# Designing a nanobody against a streptococcal DUF1934 protein

The target is a DUF1934 domain-containing protein from Streptococcus.

Target sequence: MKMQIRIKNHIQLDGHTELIDQVYDTDWTQKGDFHYLLYKNEEGEKVVLKFHDKELVMTRFSEPKSIMRFISQGQALVGIHTPVGLQQFVTDTSFYKVDFTQQVLQLHYQLKTVDREQIFASYEMEISWG

Starting nanobody, numbered sequentially along the chain: DVQLVESGGGLVQPGGSLRLSCAASGRTFSLYDAGWFRQAPGKEREFIGAISRIDGTTYYALSEKGRFTISRDNSKNTLYLQMNSLRPEDTAVYYCAAVDLLGFPDQPPKTYWGQGTLVTVSS

Predicted starting complex, target first:
Amino acid sequence: MKMQIRIKNHIQLDGHTELIDQVYDTDWTQKGDFHYLLYKNEEGEKVVLKFHDKELVMTRFSEPKSIMRFISQGQALVGIHTPVGLQQFVTDTSFYKVDFTQQVLQLHYQLKTVDREQIFASYEMEISWG
Amino acid sequence: DVQLVESGGGLVQPGGSLRLSCAASGRTFSLYDAGWFRQAPGKEREFIGAISRIDGTTYYALSEKGRFTISRDNSKNTLYLQMNSLRPEDTAVYYCAAVDLLGFPDQPPKTYWGQGTLVTVSS
Repeated sequence: MKMQIRIKNHIQLDGHTELIDQVYDTDWTQKGDFHYLLYKNEEGEKVVLKFHDKELVMTRFSEPKSIMRFISQGQALVGIHTPVGLQQFVTDTSFYKVDFTQQVLQLHYQLKTVDREQIFASYEMEISWG
Repeated sequence: DVQLVESGGGLVQPGGSLRLSCAASGRTFSLYDAGWFRQAPGKEREFIGAISRIDGTTYYALSEKGRFTISRDNSKNTLYLQMNSLRPEDTAVYYCAAVDLLGFPDQPPKTYWGQGTLVTVSS
């Protein structure tokens, strides 16, 4: 049986809403307290999800590599490379729960400006695998 | 998806001014960071400047300091490039671009490009 990852993300911005719902083939491994889910995205880039019960780090192997960190009840700096330059934001994760029996990771976060004065968008993300 | 159409290009004399427009349809410009690029014959596409969706902050390539101004009118769903003190080396096809960051983190940034408008600076 092939293992799959499903990534659902409900996005809210100024009354506008979007749903992202994607499924990929994946490999799941564990090293110590950390779990790893590996997949290739629609662009053919390798993506690694490294997580435990308090933190998710998503690494997308683009050029340059993108590293995005979500800390339960915490904030982390993230840089997003675009043709219009490096855009810096802060992830502010207000809910984070992993259930290894159901094989689901849920997180709610806001992407904020570096000065934390403005919210770019709000996200409710669910990652499931099996 | 957003569709972008540039207009306002044409022939202008050195030292002249020109305002380019980029009209968006399909979705509102307010969802995107947006910017201007240009490509002269035989050269790589070159960044001119951009405007942030969140706070309207503008950023310019160092080479364009003081001559070009980017603005956006969300009520008209239009991005502008005001070009002053034009030189022959500004001759290029000018492109607007819209950058969608909403798919963070599971989707990479997606860039939508217009078809371009030709600016020729010549006597």

All structures and binding effects here are computational predictions, with no experimental measurements behind them.

## The loops facing target Phe120 and Ile20

The first mutant is Leu101Ile/Gln107Phe, in the binder's CDR3 loop. Leu101 rests against target Phe89 and Phe120, and Gln107 against target Ile20. The predicted effect is strongly negative. No reliable bound arrangement emerges, so there are no contacts to explain why.

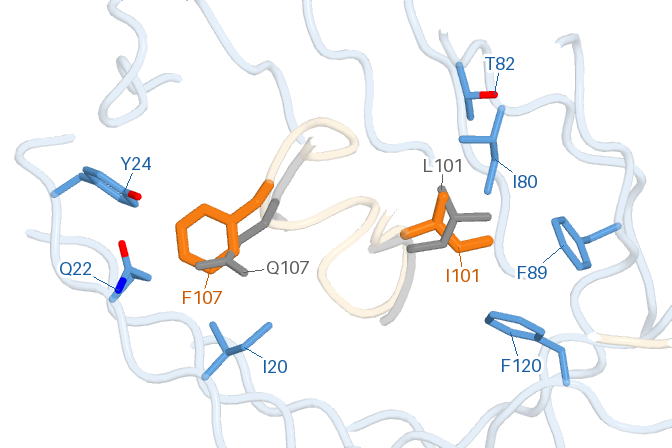
Leu101Ile/Gln107Phe near target Ile20, Phe89 and Phe120, with old side chains gray, new ones orange and target residues blue. Only one of the repeated predictions is pictured each time, with dashes for its possible hydrogen bonds; only those that persist from model to model count as bonds in the text.

In CDR2, Ser52Phe/Ile54Val changes a serine with no stable partner and an isoleucine touching target Thr113, Gln118 and Phe120. The pair is predicted to improve binding and becomes the working design. Val54 keeps those neighbors, while Phe52 meets target Gln87, which also gains a hydrogen bond from binder Asp33. These additions may outweigh a few contacts lost elsewhere.

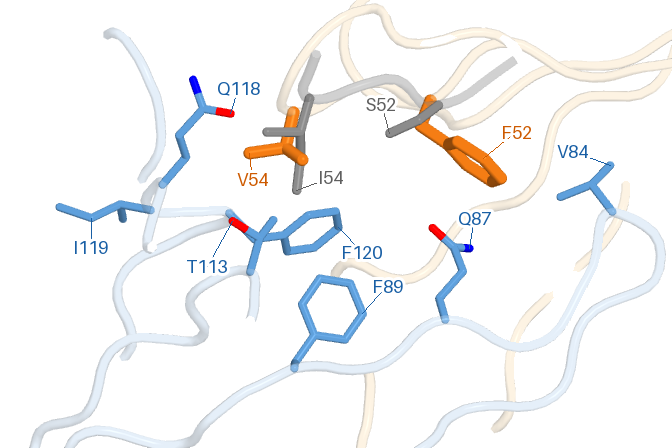
Ser52Phe/Ile54Val with target Gln87, Thr113, Gln118 and Phe120.

Leu101Ile/Gln107Phe returns on this background, where Leu101 touches target Thr82, Phe89 and Phe120, and Gln107 still meets Ile20. It is predicted to impair binding. Ile101 trades target Thr82 for Ile80, and Phe107 adds Gln22. Isoleucine's branching or the ring's bulk may fit poorly.

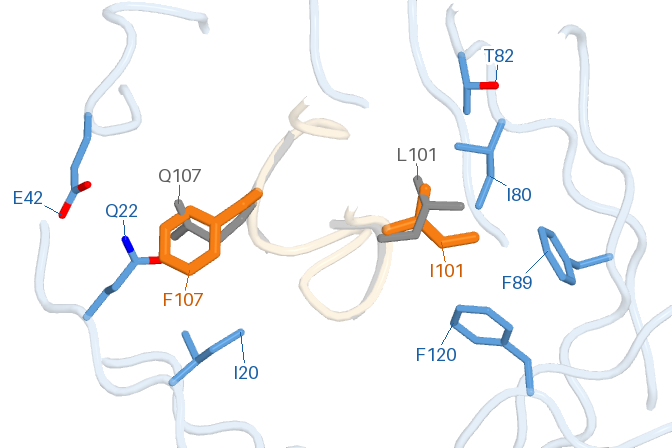
Leu101Ile/Gln107Phe beside target Ile20, Gln22, Ile80 and Phe89.

Thr28Ser/Asp106Ser alters a CDR1 threonine with no lasting contact and a CDR3 aspartate that touches target Ile20 and hydrogen-bonds to Asn9. The predicted effect is positive, and both replacements are kept. Ser28 finds no steady partner, and Ser106 only grazes a patch including target Ile7, Ile20 and Met125. Removing a charge from these rather oily surroundings plausibly helps.

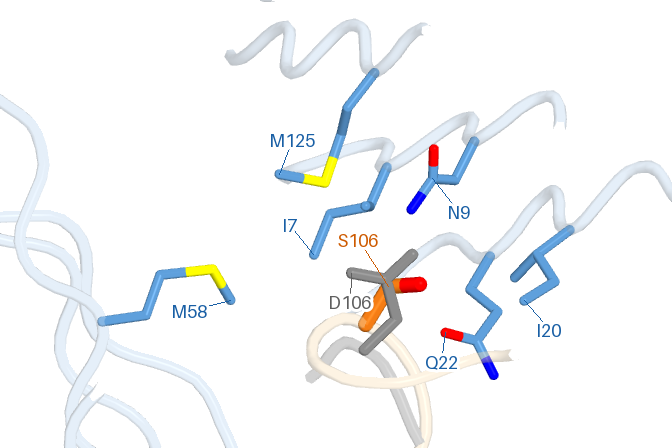
Asp106Ser among target Ile7, Asn9, Ile20 and Met125.

Next is Asp55Gln/Leu102Lys. Asp55 in CDR2 brushes target Gln118, while Leu102 in CDR3 lies on Leu13 and Phe120. Predicted binding is essentially unchanged, so the working design stays. Gln55 reaches target Thr113. Lys102 keeps a backbone hydrogen bond to target Tyr123 and forms a salt bridge with Glu18, perhaps compensating for leaving Phe120.

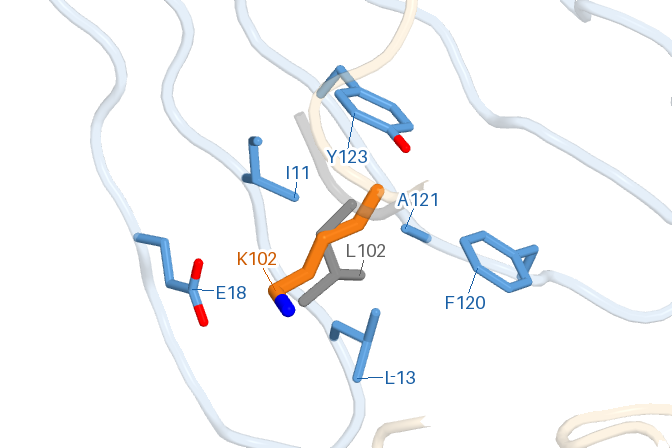
Leu102Lys with target Leu13, Glu18, Phe120 and Tyr123.

Phe104Val/Ser106Asn replaces a CDR3 ring lying on target Met68 and Ile80, along with the loosely placed serine. The predicted effect is neutral, and neither is kept. Val104 reaches both partners, suggesting that a smaller hydrophobic group suffices. Asn106 hydrogen-bonds to target Asn9 and, through its backbone, Gln22.

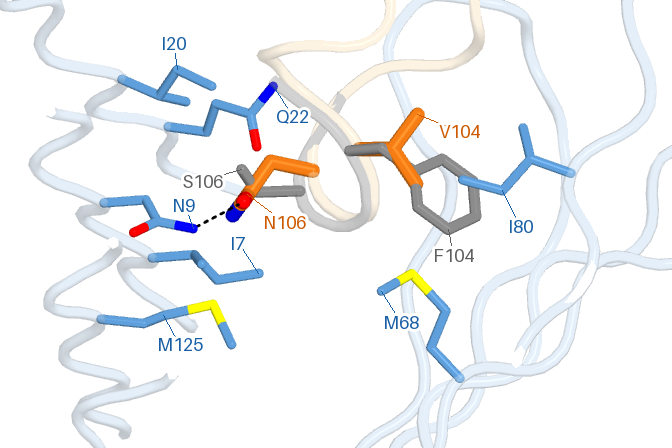
Phe104Val/Ser106Asn near target Asn9, Gln22, Met68 and Ile80.

Leu101Gln/Gln107Trp changes the leucine now touching target Thr82, Gln87, Phe89 and Phe120, and the glutamine on Ile20. This mutant is predicted to impair binding. Gln101 hydrogen-bonds to target Gln87 but leaves Thr82 and Phe89, while Trp107 spans Ile20 and Gln22. An amide probably suits the aromatic patch less than leucine does, though tryptophan's bulk could also matter.

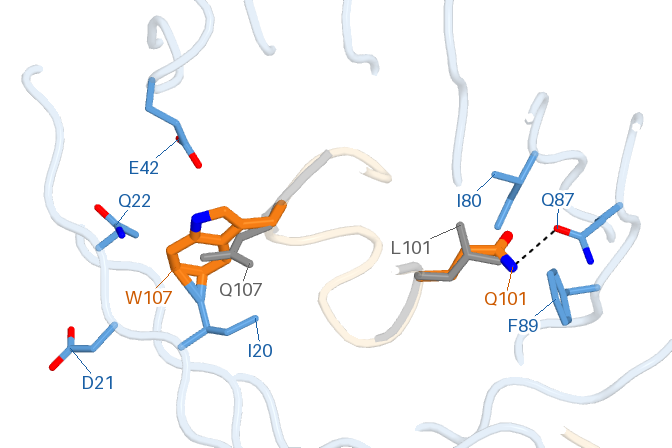
Leu101Gln/Gln107Trp with target Ile20, Gln22, Gln87 and Phe89.

## CDR2 and its neighbors, from target Thr113 to Val84

In Val54Asn/Gln107Phe, the outgoing valine contacts target Thr113 and Phe120, and the glutamine contacts Ile20. The predicted effect is sharply negative. Asn54 retains only Thr113, while Phe107 extends to target Gln22 and Glu42. The cost could come from a polar group near Phe120, the ring at 107, or both.

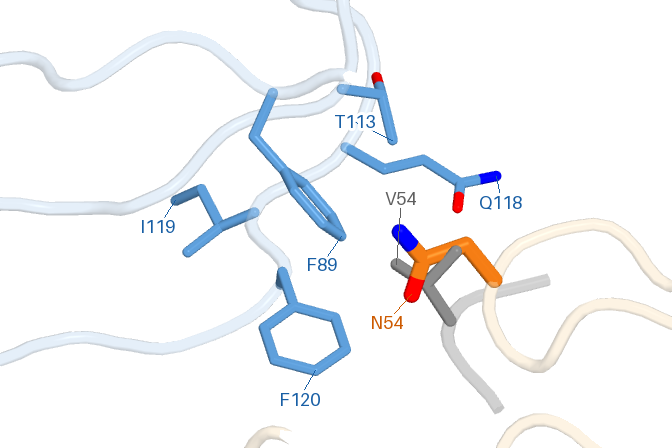
Val54Asn beside target Thr113, Gln118 and Phe120.

Val54Leu/Asp55Leu changes the same valine and the aspartate skimming target Gln118. Predicted binding hardly moves, and the pair is left behind. Both leucines settle on Gln118. Position 54 gives up target Thr113 and Phe120, so those contacts seem replaceable.

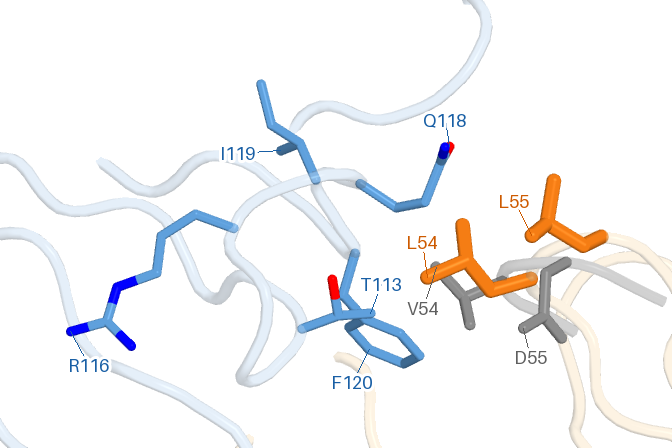
Val54Leu/Asp55Leu near target Thr113, Gln118 and Phe120.

Ala50Arg/Ser106Thr enlarges a CDR2 alanine on target Val84 and the serine hovering near Ile7 and Ile20. With no clear predicted effect, the working design stands. Arg50 still touches Val84, possibly through its hydrocarbon stem, and Thr106 leans on target Ile7.

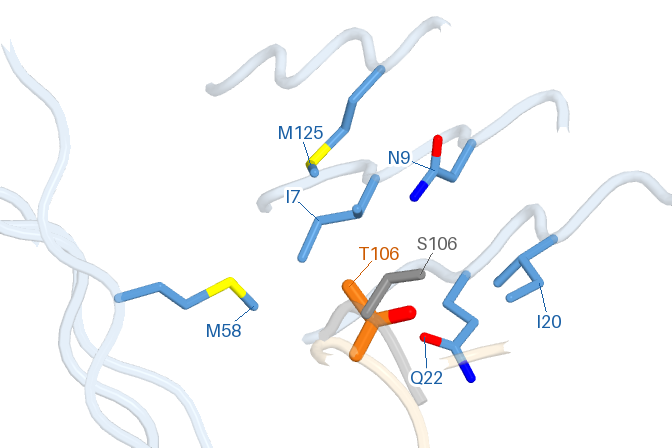
Ser106Thr among target Ile7, Asn9, Ile20 and Met125.

Gly35Glu/Pro109Ser replaces a CDR1 glycine just within reach of target Val84 and a CDR3 proline on Ile80. The combination is predicted to impair binding. Ser109 hydrogen-bonds to the backbone of target His81, but Glu35 only skims Pro83 and Val84, and binder Phe37 and Ala50 lose their contacts there. The charge may disturb this nonpolar patch, or losing proline may loosen CDR3.

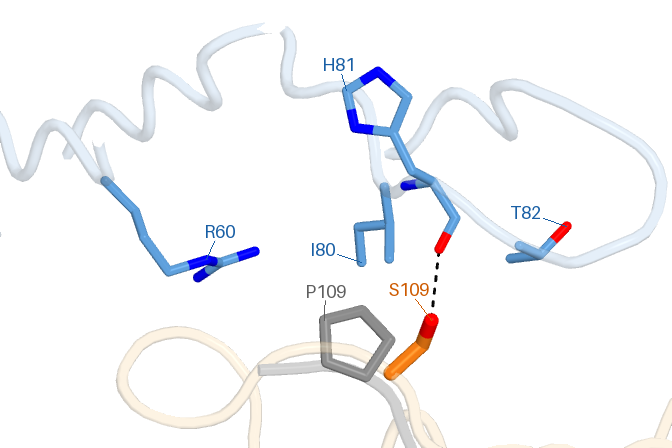
Pro109Ser with target Ile80, His81 and Thr82.

Leu31Asn/Val54Ile involves a CDR1 leucine against target His16 and the valine on Thr113 and Phe120. A large negative effect is predicted. Asn31 leaves His16 and scarcely reaches target Leu13, while Ile54 adds Gln118. Lost CDR1 packing is a plausible cause, although the mutant also reverses part of an earlier favorable pair.

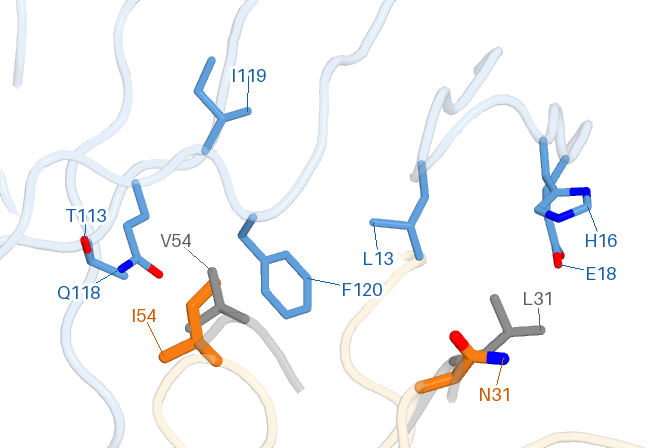
Leu31Asn/Val54Ile near target Leu13, His16, Thr113 and Phe120.

## Across the target's strands, from Met68 to Leu13

Pro105Trp/Pro108His exchanges two CDR3 prolines, the first on target Met58, Met68 and Phe70, the second on Arg60. The predicted effect is about nil, and the prolines stay. Trp105 additionally reaches target Ile7, Leu49, Met125 and Ile127, while His108 makes only glancing contacts. This hydrophobic pocket apparently has room, but losses at binder positions 107 and 108 may cancel any gain.

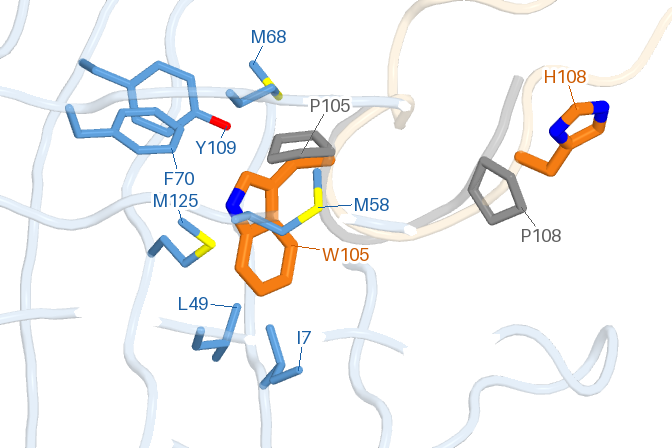
Pro105Trp/Pro108His with target Leu49, Met58, Met68 and Phe70.

Arg27Ser/Pro105Arg changes a CDR1 arginine salt-bridged to target Glu18 and the proline in that pocket. It is predicted to impair binding severely. The complex cannot be placed with confidence, so any explanation is tentative: burying a charge, losing the salt bridge, or both could be responsible.

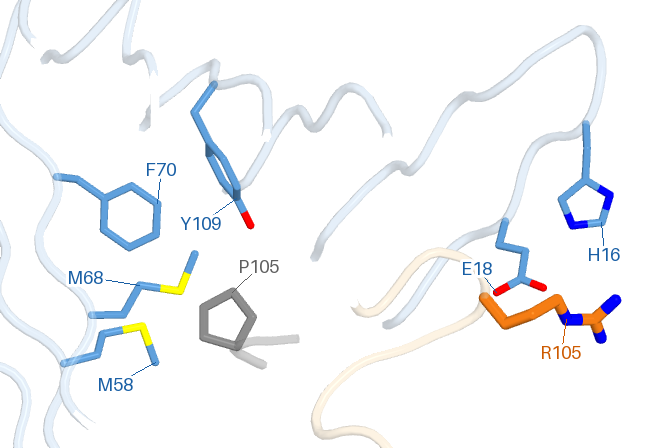
Pro105Arg laid onto the earlier design's pose, near target Met58, Met68 and Phe70.

Val99Ile/Gly103Ser enlarges a CDR3 valine on target Thr82 and Val84 and a glycine lightly touching Ile11 and Ile20. Predicted binding stays level, and neither carries forward. Ile99 keeps the same partners and Ser103 rests on Ile20, suggesting there is space for small additions.

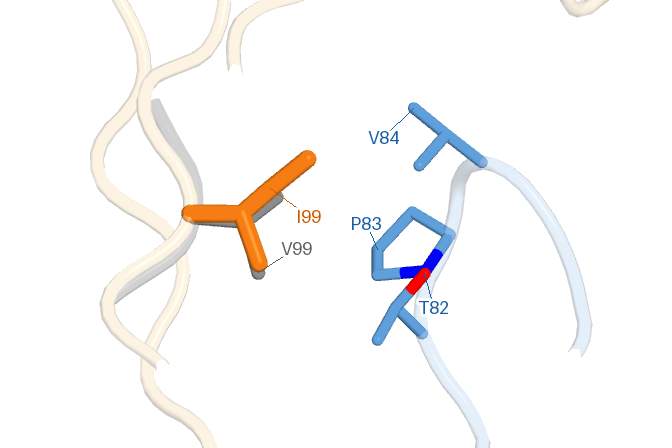
Val99Ile beside target Thr82, Pro83 and Val84.

Arg53Phe/Gly103Thr changes that glycine and a CDR2 arginine that lies on target Leu13 and Phe120, hydrogen-bonding to the latter's backbone. Here the predicted effect is strongly negative. Phe53 keeps the packing without the bond, Thr103 presses on target Ile11 and Ile20, and binder Leu102 loses Phe120. The rigid ring or the branched threonine may be displacing CDR3.

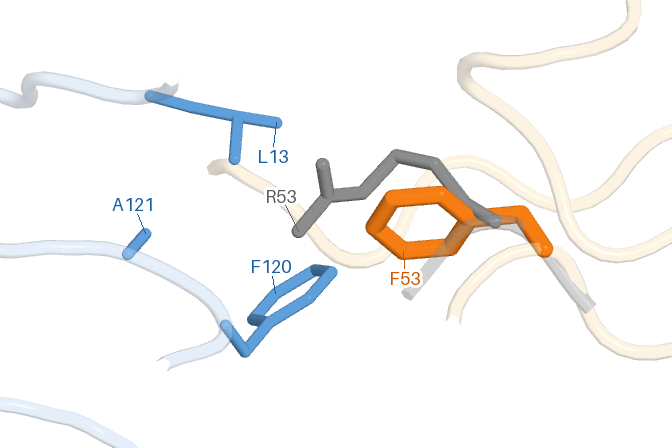
Arg53Phe with target Leu13, Phe120 and Ala121.

Ser106Asp/Gln107Pro replaces the serine with fleeting contacts around target Ile7 and Asn9, and the glutamine on Ile20. The mutant is predicted to improve binding and becomes the working design. Pro107 holds Ile20, while Asp106 hydrogen-bonds to target Gln22, Tyr39 and Asn41 and lies against Val47 and Arg60. Proline may steer the aspartate into a more polar site than it originally occupied, worthwhile despite the like charge of nearby target Glu43.

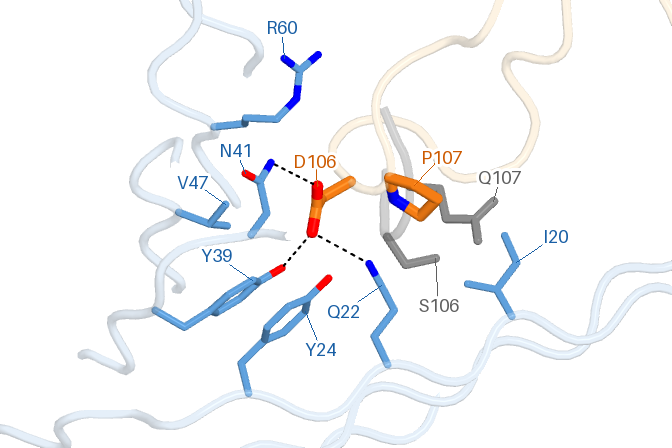
Ser106Asp/Gln107Pro among target Ile20, Gln22, Tyr39, Asn41 and Arg60.

Phe52Asn/Arg53Val changes the ring on target Gln87 and the arginine on Leu13 and Phe120, now also salt-bridged to Asp14. The predicted effect is neutral, so neither is adopted. Val53 keeps only its packing against Phe120. New hydrogen bonds, from Asn52 to target Gln87 and from binder Tyr59 to the backbone of target Val84, may offset the losses.

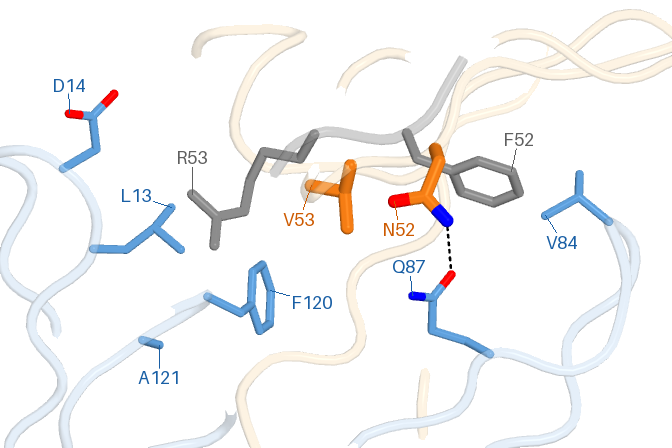
Phe52Asn/Arg53Val near target Leu13, Asp14, Gln87 and Phe120.

## The whole interface

The best design carries Thr28Ser/Ser52Phe/Ile54Val/Gln107Pro, with position 106 back at aspartate. It is predicted to bind far better than the starting nanobody.

Final sequence: DVQLVESGGGLVQPGGSLRLSCAASGRSFSLYDAGWFRQAPGKEREFIGAIFRVDGTTYYALSEKGRFTISRDNSKNTLYLQMNSLRPEDTAVYYCAAVDLLGFPDPPPKTYWGQGTLVTVSS

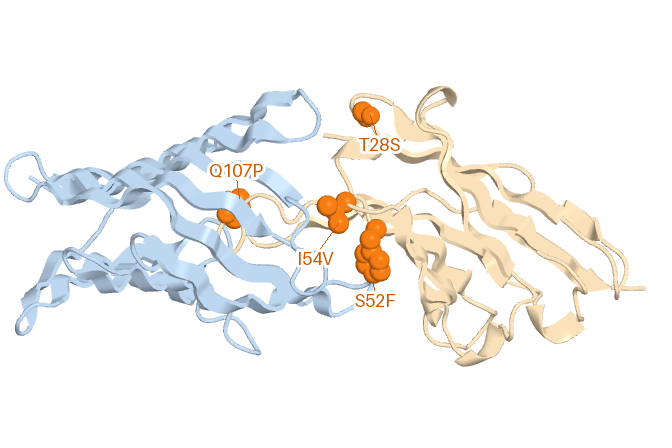
The final complex, with the target pale blue, the binder pale orange and side chains that differ from the start as orange spheres.

The predictions favor a binder that covers the target's hydrophobic patches. Binder Leu101 and Leu102 gather around target Phe120, binder Phe104 and Pro105 cover target Met68, and binder Phe37, Phe47, Ala50 and Val99 surround target Val84. Polar anchors complete the interface: binder Arg27 pairs with target Glu18, and Asp106, alongside Pro107, bonds to target Gln22, Tyr39 and Asn41. In CDR2, Phe52 with Val54 is favored.

Because replacements come in pairs, rules for single positions remain inferences. On the binder, the predictions favor leucine at 31 and 101, nonpolar side chains at 54, 104 and 105, and small ones at 35 and 103, while tolerating lysine at 102. They argue against aromatic rings at 107, charges at 35 or 105, amides at 31, 54 or 101, and Phe53 combined with Thr103. Extra contacts alone do not reliably improve predicted binding; side chains seem to need both the chemistry and the shape that suit their patch.